# Reading a minibinder interface on a MarR family regulator

Let's begin with a tyrosine. It stands on a helix of our target, a MarR family winged helix-turn-helix transcriptional regulator, offering its broad ring amid charged neighbours.

Here is the target: MADNRKKNILRYSKYIHLKIECEINTMLAGKGITAAQSHVLMYIMEHNGEPVFSTAIHHDLNISRATVSGLIKKLRAGGYLSYEGSDDDERHKKIIATEKAYTLQQDICDCLKKIETMAFRNFTDQELDEMERLQKKMIDNTI

And here is our starting minibinder, 73 residues long: MKKFSPDDDPRDVLRYLLRELEAVAAAGDDKDAVIDLFIESYERYSDYQADNPDDAEANSLMQQAKQTADDAL

Here is the predicted structure of the unmutated complex.
Amino acid sequence: MADNRKKNILRYSKYIHLKIECEINTMLAGKGITAAQSHVLMYIMEHNGEPVFSTAIHHDLNISRATVSGLIKKLRAGGYLSYEGSDDDERHKKIIATEKAYTLQQDICDCLKKIETMAFRNFTDQELDEMERLQKKMIDNTI
Amino acid sequence: MKKFSPDDDPRDVLRYLLRELEAVAAAGDDKDAVIDLFIESYERYSDYQADNPDDAEANSLMQQAKQTADDAL
């Protein structure tokens, strides 16, 4: 019997991730932001008004520096982010969420709650515990 | 499976992938192919959307692909 389970698990993981991103894009389209933008906004807003460096975003969200730069540029143009301070070094500029971004916070939170409800429908507590344990095991193997 | 070149118009690629997804979904016998076509459609869409967020046709094509895959799975 050919064992395709490992390949299928990786394929399904990729599909689930992209499908979730697609659903977030759909739910937030009326608010004018993408799923990628919402992840950056939520990360910054979770810092309780403390400025954030773009290098922290790159590191903590696991996205390339070029992607972070493009997302910040778009979000600044939309009025959701601004630079704080007068640091001349672009890499060390501090980023804060604007009042406009905070008007979206609940909508993004509600969207993410709907995603959780959809994705884990019919899961038992035991199944959630095992899935979390197994995913952490895979994370450890990739280090 | 069709190979695409970097010179292909991204929207033409999305239209082609949607037609292929619709054909596979209509046949009803290969859910793995539905999954693979959705993955490719979204990856190409996401790359294009990053630089062209207001392209209504690309957004509509991706919505149709999502719905077609949902109905088939």
């Amino acid at each position: 019997m050919a064992d395709n389970r490992k390949k299928n698990i990786l394929r399904y993981s990729k599909y689930i991730h992209l499908k979730i991103e697609c659903e977030i894009n759909t739910m937030l389209a009326g608010k004018g932001i993408t799923a990628a933008q919402s992840h950056v906004l939520m990360y910054i807003m979770e810092h309780n008004g403390e400025p954030v460096f773009s290098t922290a975003i790159h590191h903590d969200l696991n996205i390339s520096r070029a992607t972070v730069s493009g997302l910040i540029k778009k979000l600044r143009a939309g009025g959701y982010l601004s630079y704080e301070g007068s640091d001349d070094d672009e890499r060390h500029k501090k980023i804060i969420a604007t009042e406009k971004a905070y008007t979206l916070q609940q909508d993004i939170c509600d969207c993410l709650k709907k995603i959780e409800t959809m994705a884990f429908r019919n899961f038992t507590d035991q199944e959630l515990d095992e899935m979390e344990r197994l995913q952490k095991k895979m994370i450890d193997n990739t280090i | 499976m069709k190979k695409f070149s970097p010179d292909d118009d991204p929207r033409d690629v999305l239209r082609y992938l949607l037609r292929e997804l619709e054909a596979v979904a209509a046949a009803g016998d290969d859910k793995d192919a539905v999954i693979d076509l959705f993955i490719e459609s979204y990856e190409r869409y996401s790359d294009y959307q990053a630089d062209n967020p207001d392209d209504a046709e690309a957004n509509s094509l991706m919505q149709q692909a999502k719905q077609t895959a949902d109905d088939a799975l």

That tyrosine is the target's Tyr15. The binder's second helix lies against it, while the third helix meets the target around Lys19 and Glu23. We will rank variants of the binder, each against the current lead, meaning the best design so far. Every structure and every effect on binding here comes from computed models of the complex, and none is measured.

## The second helix and the loop beyond it

We first alter the binder by Ile39→Phe, and its predicted grip stays about as it was. Either side chain rests on the target's Lys14, Tyr15 and Leu18. Nearby, the binder's Asp32 gains a salt bridge to target Lys7, while its Glu43 loses one to target Lys14. Such shifts may cancel out, and we keep isoleucine.

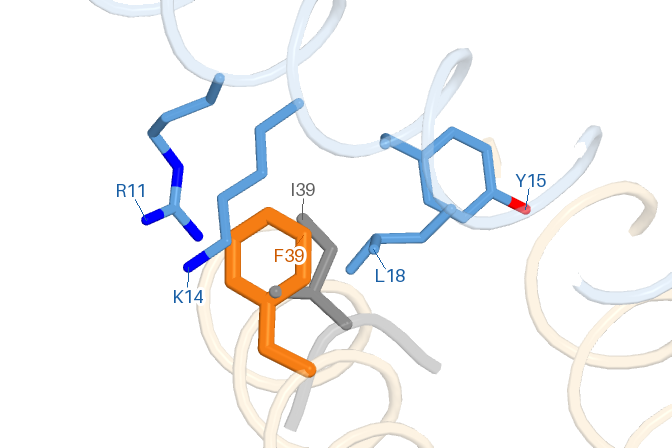
Ile39→Phe beside target Arg11, Lys14, Tyr15 and Leu18, with the old side chain gray, the new one orange and the target's residues blue. Dashes in these pictures mark polar contacts in a single prediction; the discussion ignores those that don't recur across predictions.

Carrying Pro53→Glu, the binder forms a modelled interaction that roughly matches the current lead's. Proline, in the loop after the second helix, only grazes target Lys74. Glutamate makes a hydrogen bond to target Gln37, but that apparently adds too little, and the substitution is not kept.

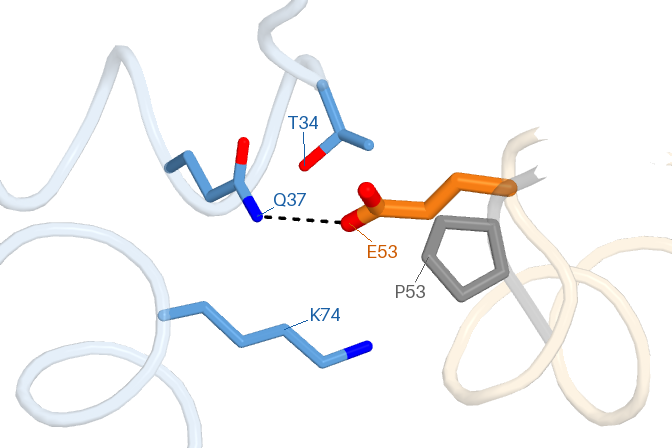
Pro53→Glu, with target Thr34, Gln37 and Lys74.

Now Pro53→Asp: predicted binding improves over the current lead. Aspartate also bonds to the target's Gln37, and it adds packing against Thr34 and a salt bridge with Lys74. The binder's Gln49 engages target Asn25 and Thr34 as well. Being a carbon shorter than glutamate, aspartate probably places its charge better. This variant becomes the current lead.

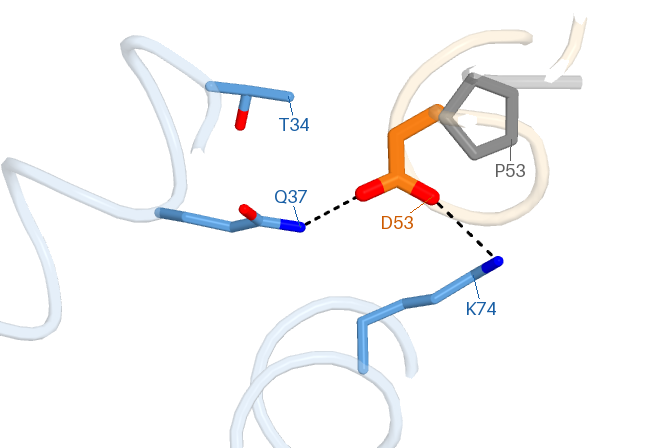
Pro53→Asp, with target Thr34, Gln37 and Lys74.

For Ile35→Thr, the expected affinity is compromised. Early in the second helix, isoleucine lies against the target's Arg11, Tyr12 and Tyr15, whereas threonine no longer reaches Tyr12. A smaller, more polar side chain seems to cover this aromatic surface less well, so isoleucine stays.

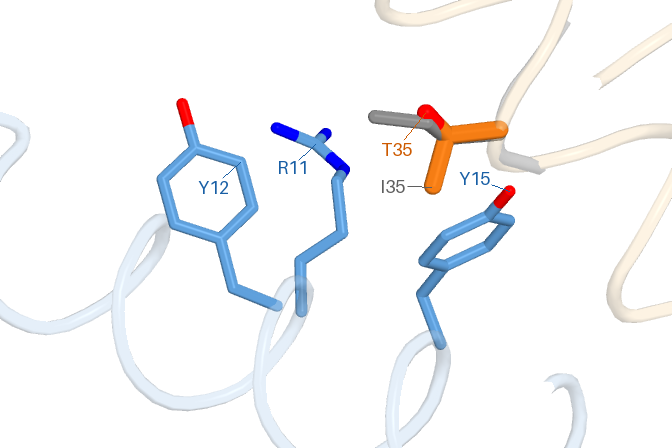
Ile35→Thr near target Arg11, Tyr12 and Tyr15.

What Asp51→Glu does, basically, is leave predicted binding as it was. At the end of the second helix, aspartate has a backbone hydrogen bond with target Lys74, while glutamate merely brushes the target's Ala66, Gly70 and Lys74. Neither side chain appears to contribute much, and the current lead stands.

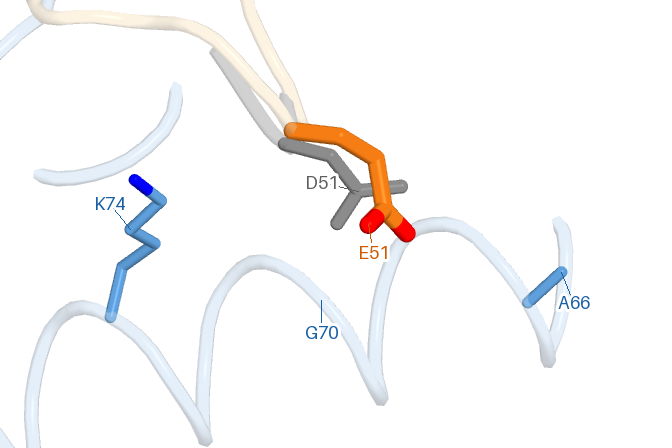
Asp51→Glu alongside target Ala66, Gly70 and Lys74.

## The central patch and its margins

Next we alter the binder by Phe38→Val, and its computed grip is greatly loosened. From the middle of the second helix, phenylalanine spans the target's Tyr15, Leu18, Lys19 and Cys22. Valine reaches only Tyr15. The binder's Tyr42 picks up target Tyr15 and Lys19, but apparently cannot make up for the missing ring. We keep phenylalanine.

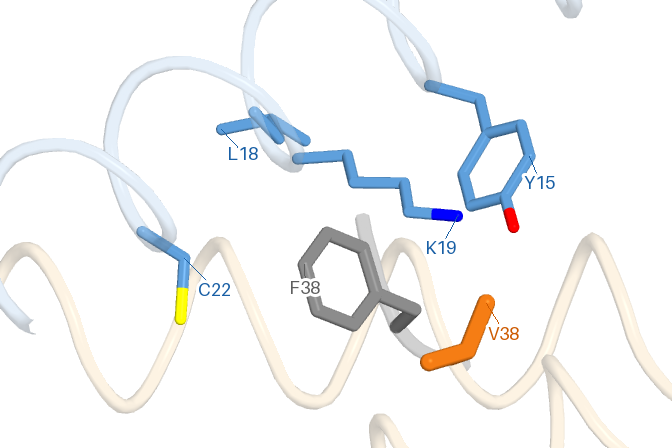
Phe38→Val facing target Tyr15, Leu18, Lys19 and Cys22.

With Gln49→Ser, the binder forms a weaker predicted interaction than the current lead does. Glutamine, late in the second helix, hydrogen-bonds to target Asn25 and leans on target Thr34. Serine is polar too, but makes no lasting contact, presumably because it is too short to cross the gap. Glutamine stays.

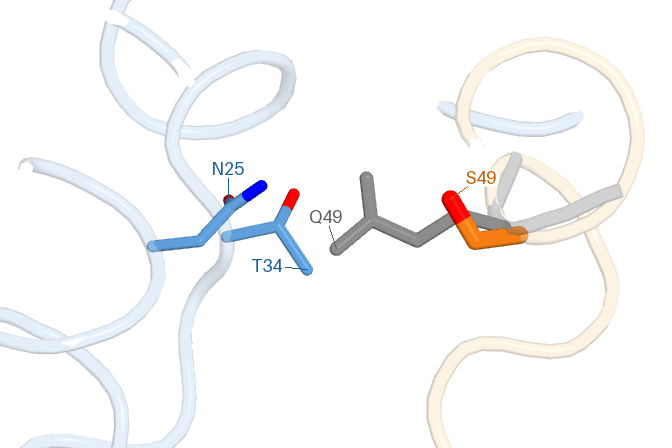
Gln49→Ser, with target Asn25 and Thr34.

Take Asp54→Tyr: modelled binding deteriorates. This loop aspartate only skims target Lys74, and tyrosine settles against target Ala29 instead. Meanwhile, the binder's Gln49 lets go of target Asn25 and Thr34, and its Phe38 loses target Leu18. The new contact may come at the price of disturbing others, and we leave this variant behind.

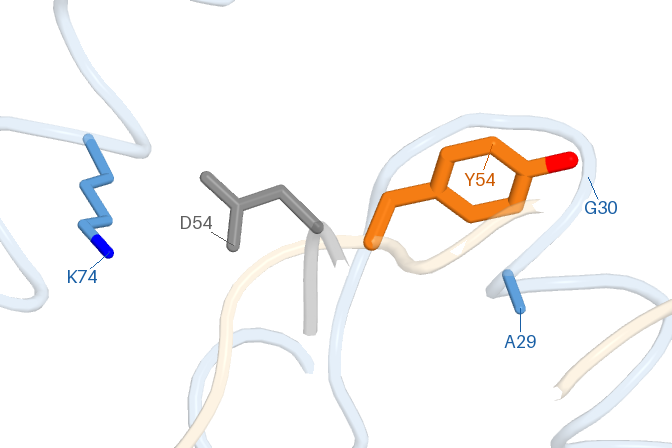
Asp54→Tyr near target Ala29, Gly30 and Lys74.

With Asp32→Tyr, predicted affinity is lowered. Near the start of the second helix, aspartate forms a salt bridge with target Arg11. Tyrosine gives that up, although it lies against the target's Asn8, Arg11 and Tyr12 and hydrogen-bonds to Asn8 and Tyr12. Perhaps the bulky ring fits this edge awkwardly despite its added contacts. It is not carried forward.

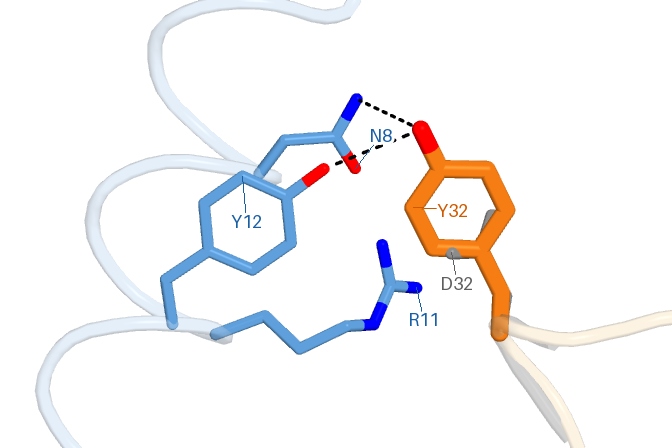
Asp32→Tyr beside target Asn8, Arg11 and Tyr12.

What Tyr45→Phe does, in essence, is leave computed binding unchanged. Either ring makes only glancing contact from the second helix to target Asn25, so the hydroxyl seems dispensable. The binder's Asp53 slips off target Thr34 at no evident cost. We stay with the current lead.

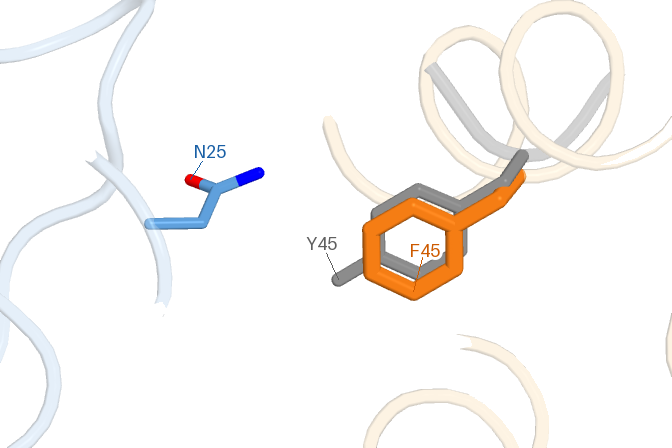
Tyr45→Phe, with target Asn25.

We change the binder by Ile39→Tyr, and its predicted hold is severely loosened. Isoleucine sits on the target's Lys14, Tyr15 and Leu18, but the tyrosine variant cannot be placed reliably, so we have no new contacts to read. Since phenylalanine is tolerated here in the starting design, we might suspect the hydroxyl, which is costly to bury without a partner. Isoleucine remains.

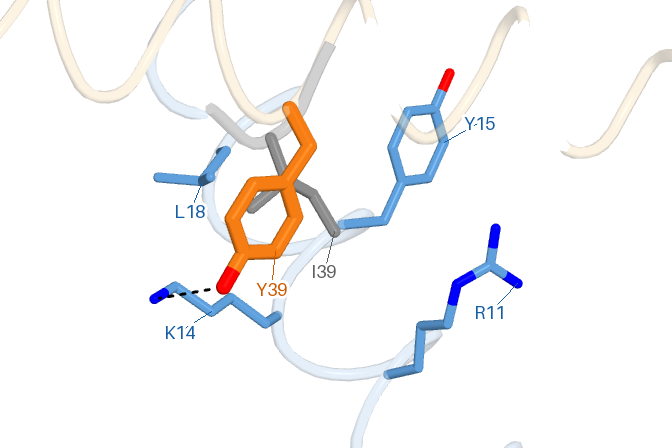
Ile39→Tyr, with target Arg11, Lys14, Tyr15 and Leu18.

## The two ends of the second helix

Carrying Asp32→Asn, the binder forms an interaction predicted to be stronger than the current lead's. Asparagine gives up the salt bridge with target Arg11 but still rests against it, and hydrogen-bonds to target Asn8. The binder's Asp36, already paired with that arginine, now packs against it too. Tyrosine also reaches target Asn8, so the advantage may lie in making that bond with a compact side chain. This is our new current lead.

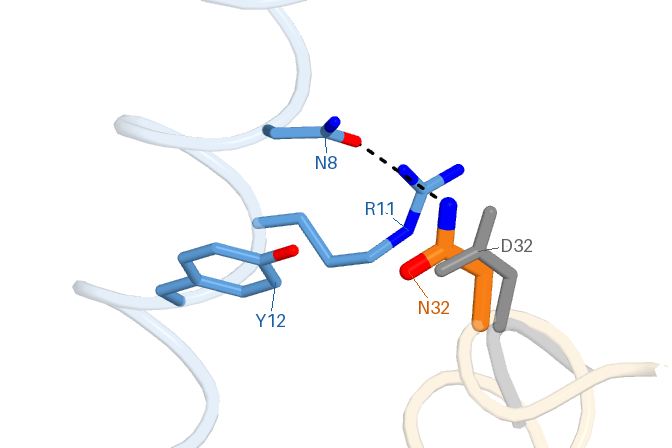
Asp32→Asn beside target Asn8, Arg11 and Tyr12.

At the other end of the helix, Ala50→Gly: modelled binding holds steady. Alanine and glycine alike scarcely reach target Lys74, which suggests that the methyl group does little at the interface. The current lead keeps its alanine.

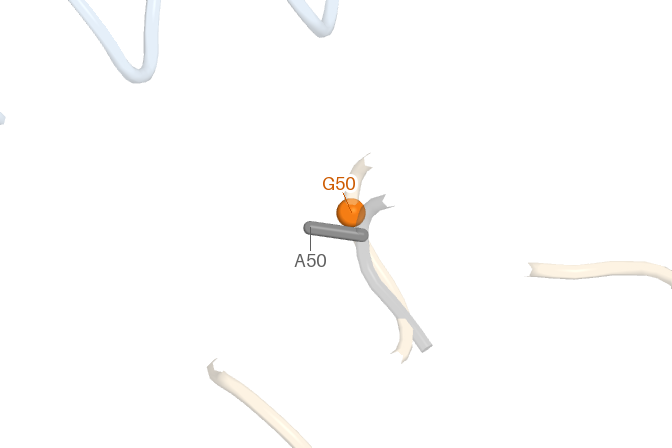
Ala50→Gly, with no target residue close enough to be drawn.

For Asp51→Leu, the expected affinity is essentially unaltered. In the current lead, aspartate has only a faint contact with target Lys74, and leucine lies against target Gly70 instead. With glutamate also tolerated, this position seems fairly indifferent to its side chain. Aspartate stays.

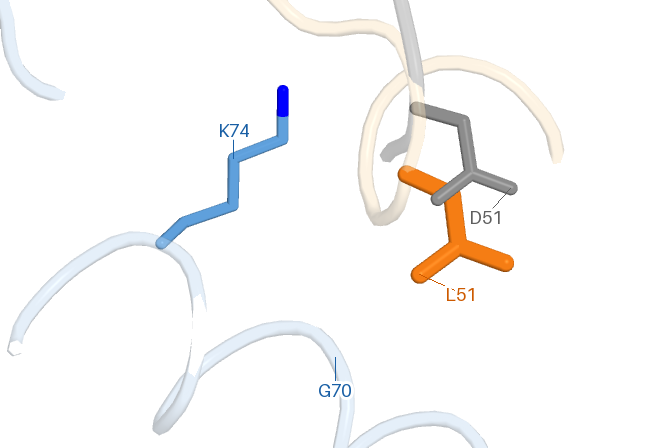
Asp51→Leu near target Gly70 and Lys74.

## Across the face of the second and third helices

What Asp70→Ile does, basically, is sharply reduce predicted binding. On the third helix, aspartate forms a salt bridge with target Lys19, despite the like charge of target Glu23 nearby. Isoleucine touches the lysine but cannot pair with its charge, and the binder's Phe38 loses target Cys22. The salt bridge probably outweighs any repulsion, and we keep aspartate.

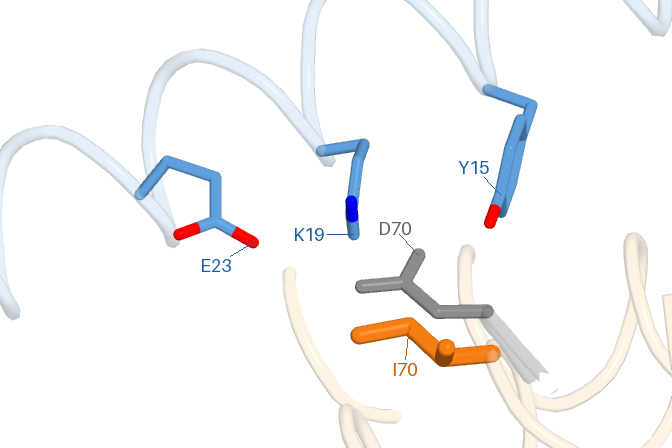
Asp70→Ile facing target Tyr15, Lys19 and Glu23.

Back on the second helix, we alter the binder by Tyr42→Thr, and its modelled grip becomes far looser. Tyrosine stretches across the target's Leu18, Glu21 and Cys22 and hydrogen-bonds to Asn25. Threonine retains only Leu18. Packing and hydrogen bond disappear together, so we cannot say which matters more. Tyrosine stays.

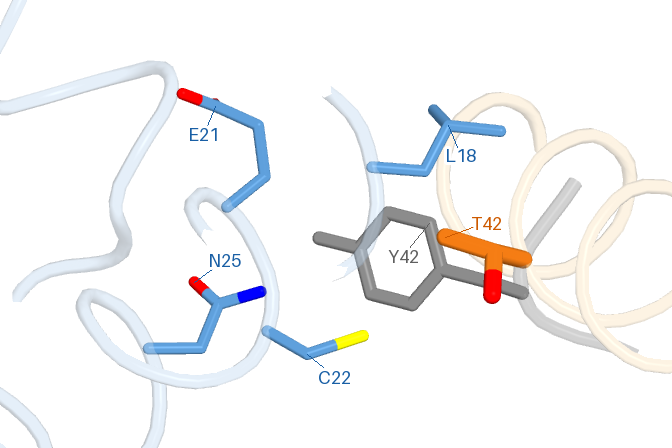
Tyr42→Thr, with target Leu18, Glu21, Cys22 and Asn25.

Carrying Ala50→Val, the binder forms a stronger predicted interaction than the current lead. Where alanine hardly meets target Lys74, valine nestles against the target's Thr67, Gly70 and Leu71. Its branched, nonpolar side chain seems to fill space that neither alanine nor glycine can reach. We carry it forward.

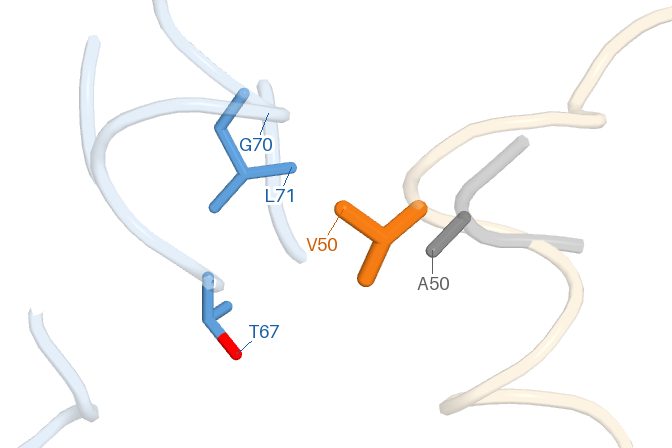
Ala50→Val against target Thr67, Gly70 and Leu71.

## The interface as a whole

The best design of the series combines Asp32→Asn, Ala50→Val and Pro53→Asp. Its predicted binding is far better than the starting design's, and its interface is modelled with confidence.

Here is its sequence: MKKFSPDDDPRDVLRYLLRELEAVAAAGDDKNAVIDLFIESYERYSDYQVDNDDDAEANSLMQQAKQTADDAL

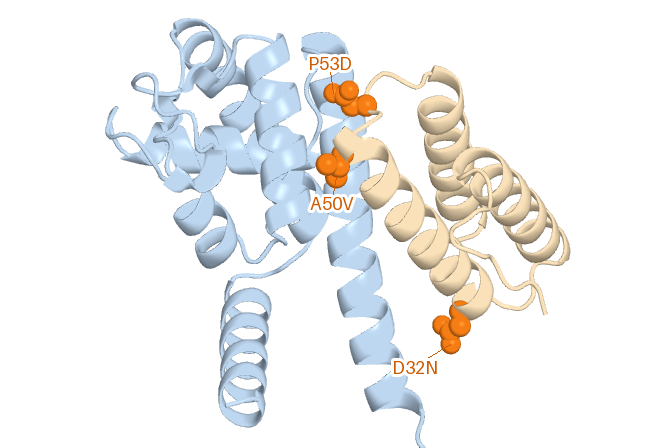
The whole final complex, with the target pale blue, the binder pale orange and the side chains that differ from the start as orange spheres.

So what does this target want from a binder? At the centre, the predictions favor large rings, Phe38 and Tyr42, covering the target helix from Tyr15 to Asn25. Beside them they favor nonpolar side chains: isoleucine at binder position 35, and isoleucine or phenylalanine at 39.

Around that core, they favor polar groups with the right reach. The binder's Asp70 and Asp53 pair with target Lys19 and Lys74, respectively, and its Asn32 and Gln49 hydrogen-bond to target Asn8 and Asn25. Valine at binder position 50 adds packing near target Leu71, while positions 45 and 51 tolerate the substitutions tried.

The predictions argue against shrinking binder residues 35, 38, 42 or 49, against trading the charge at 70 for a hydrophobic group, and against tyrosine at 32, 39 or 54.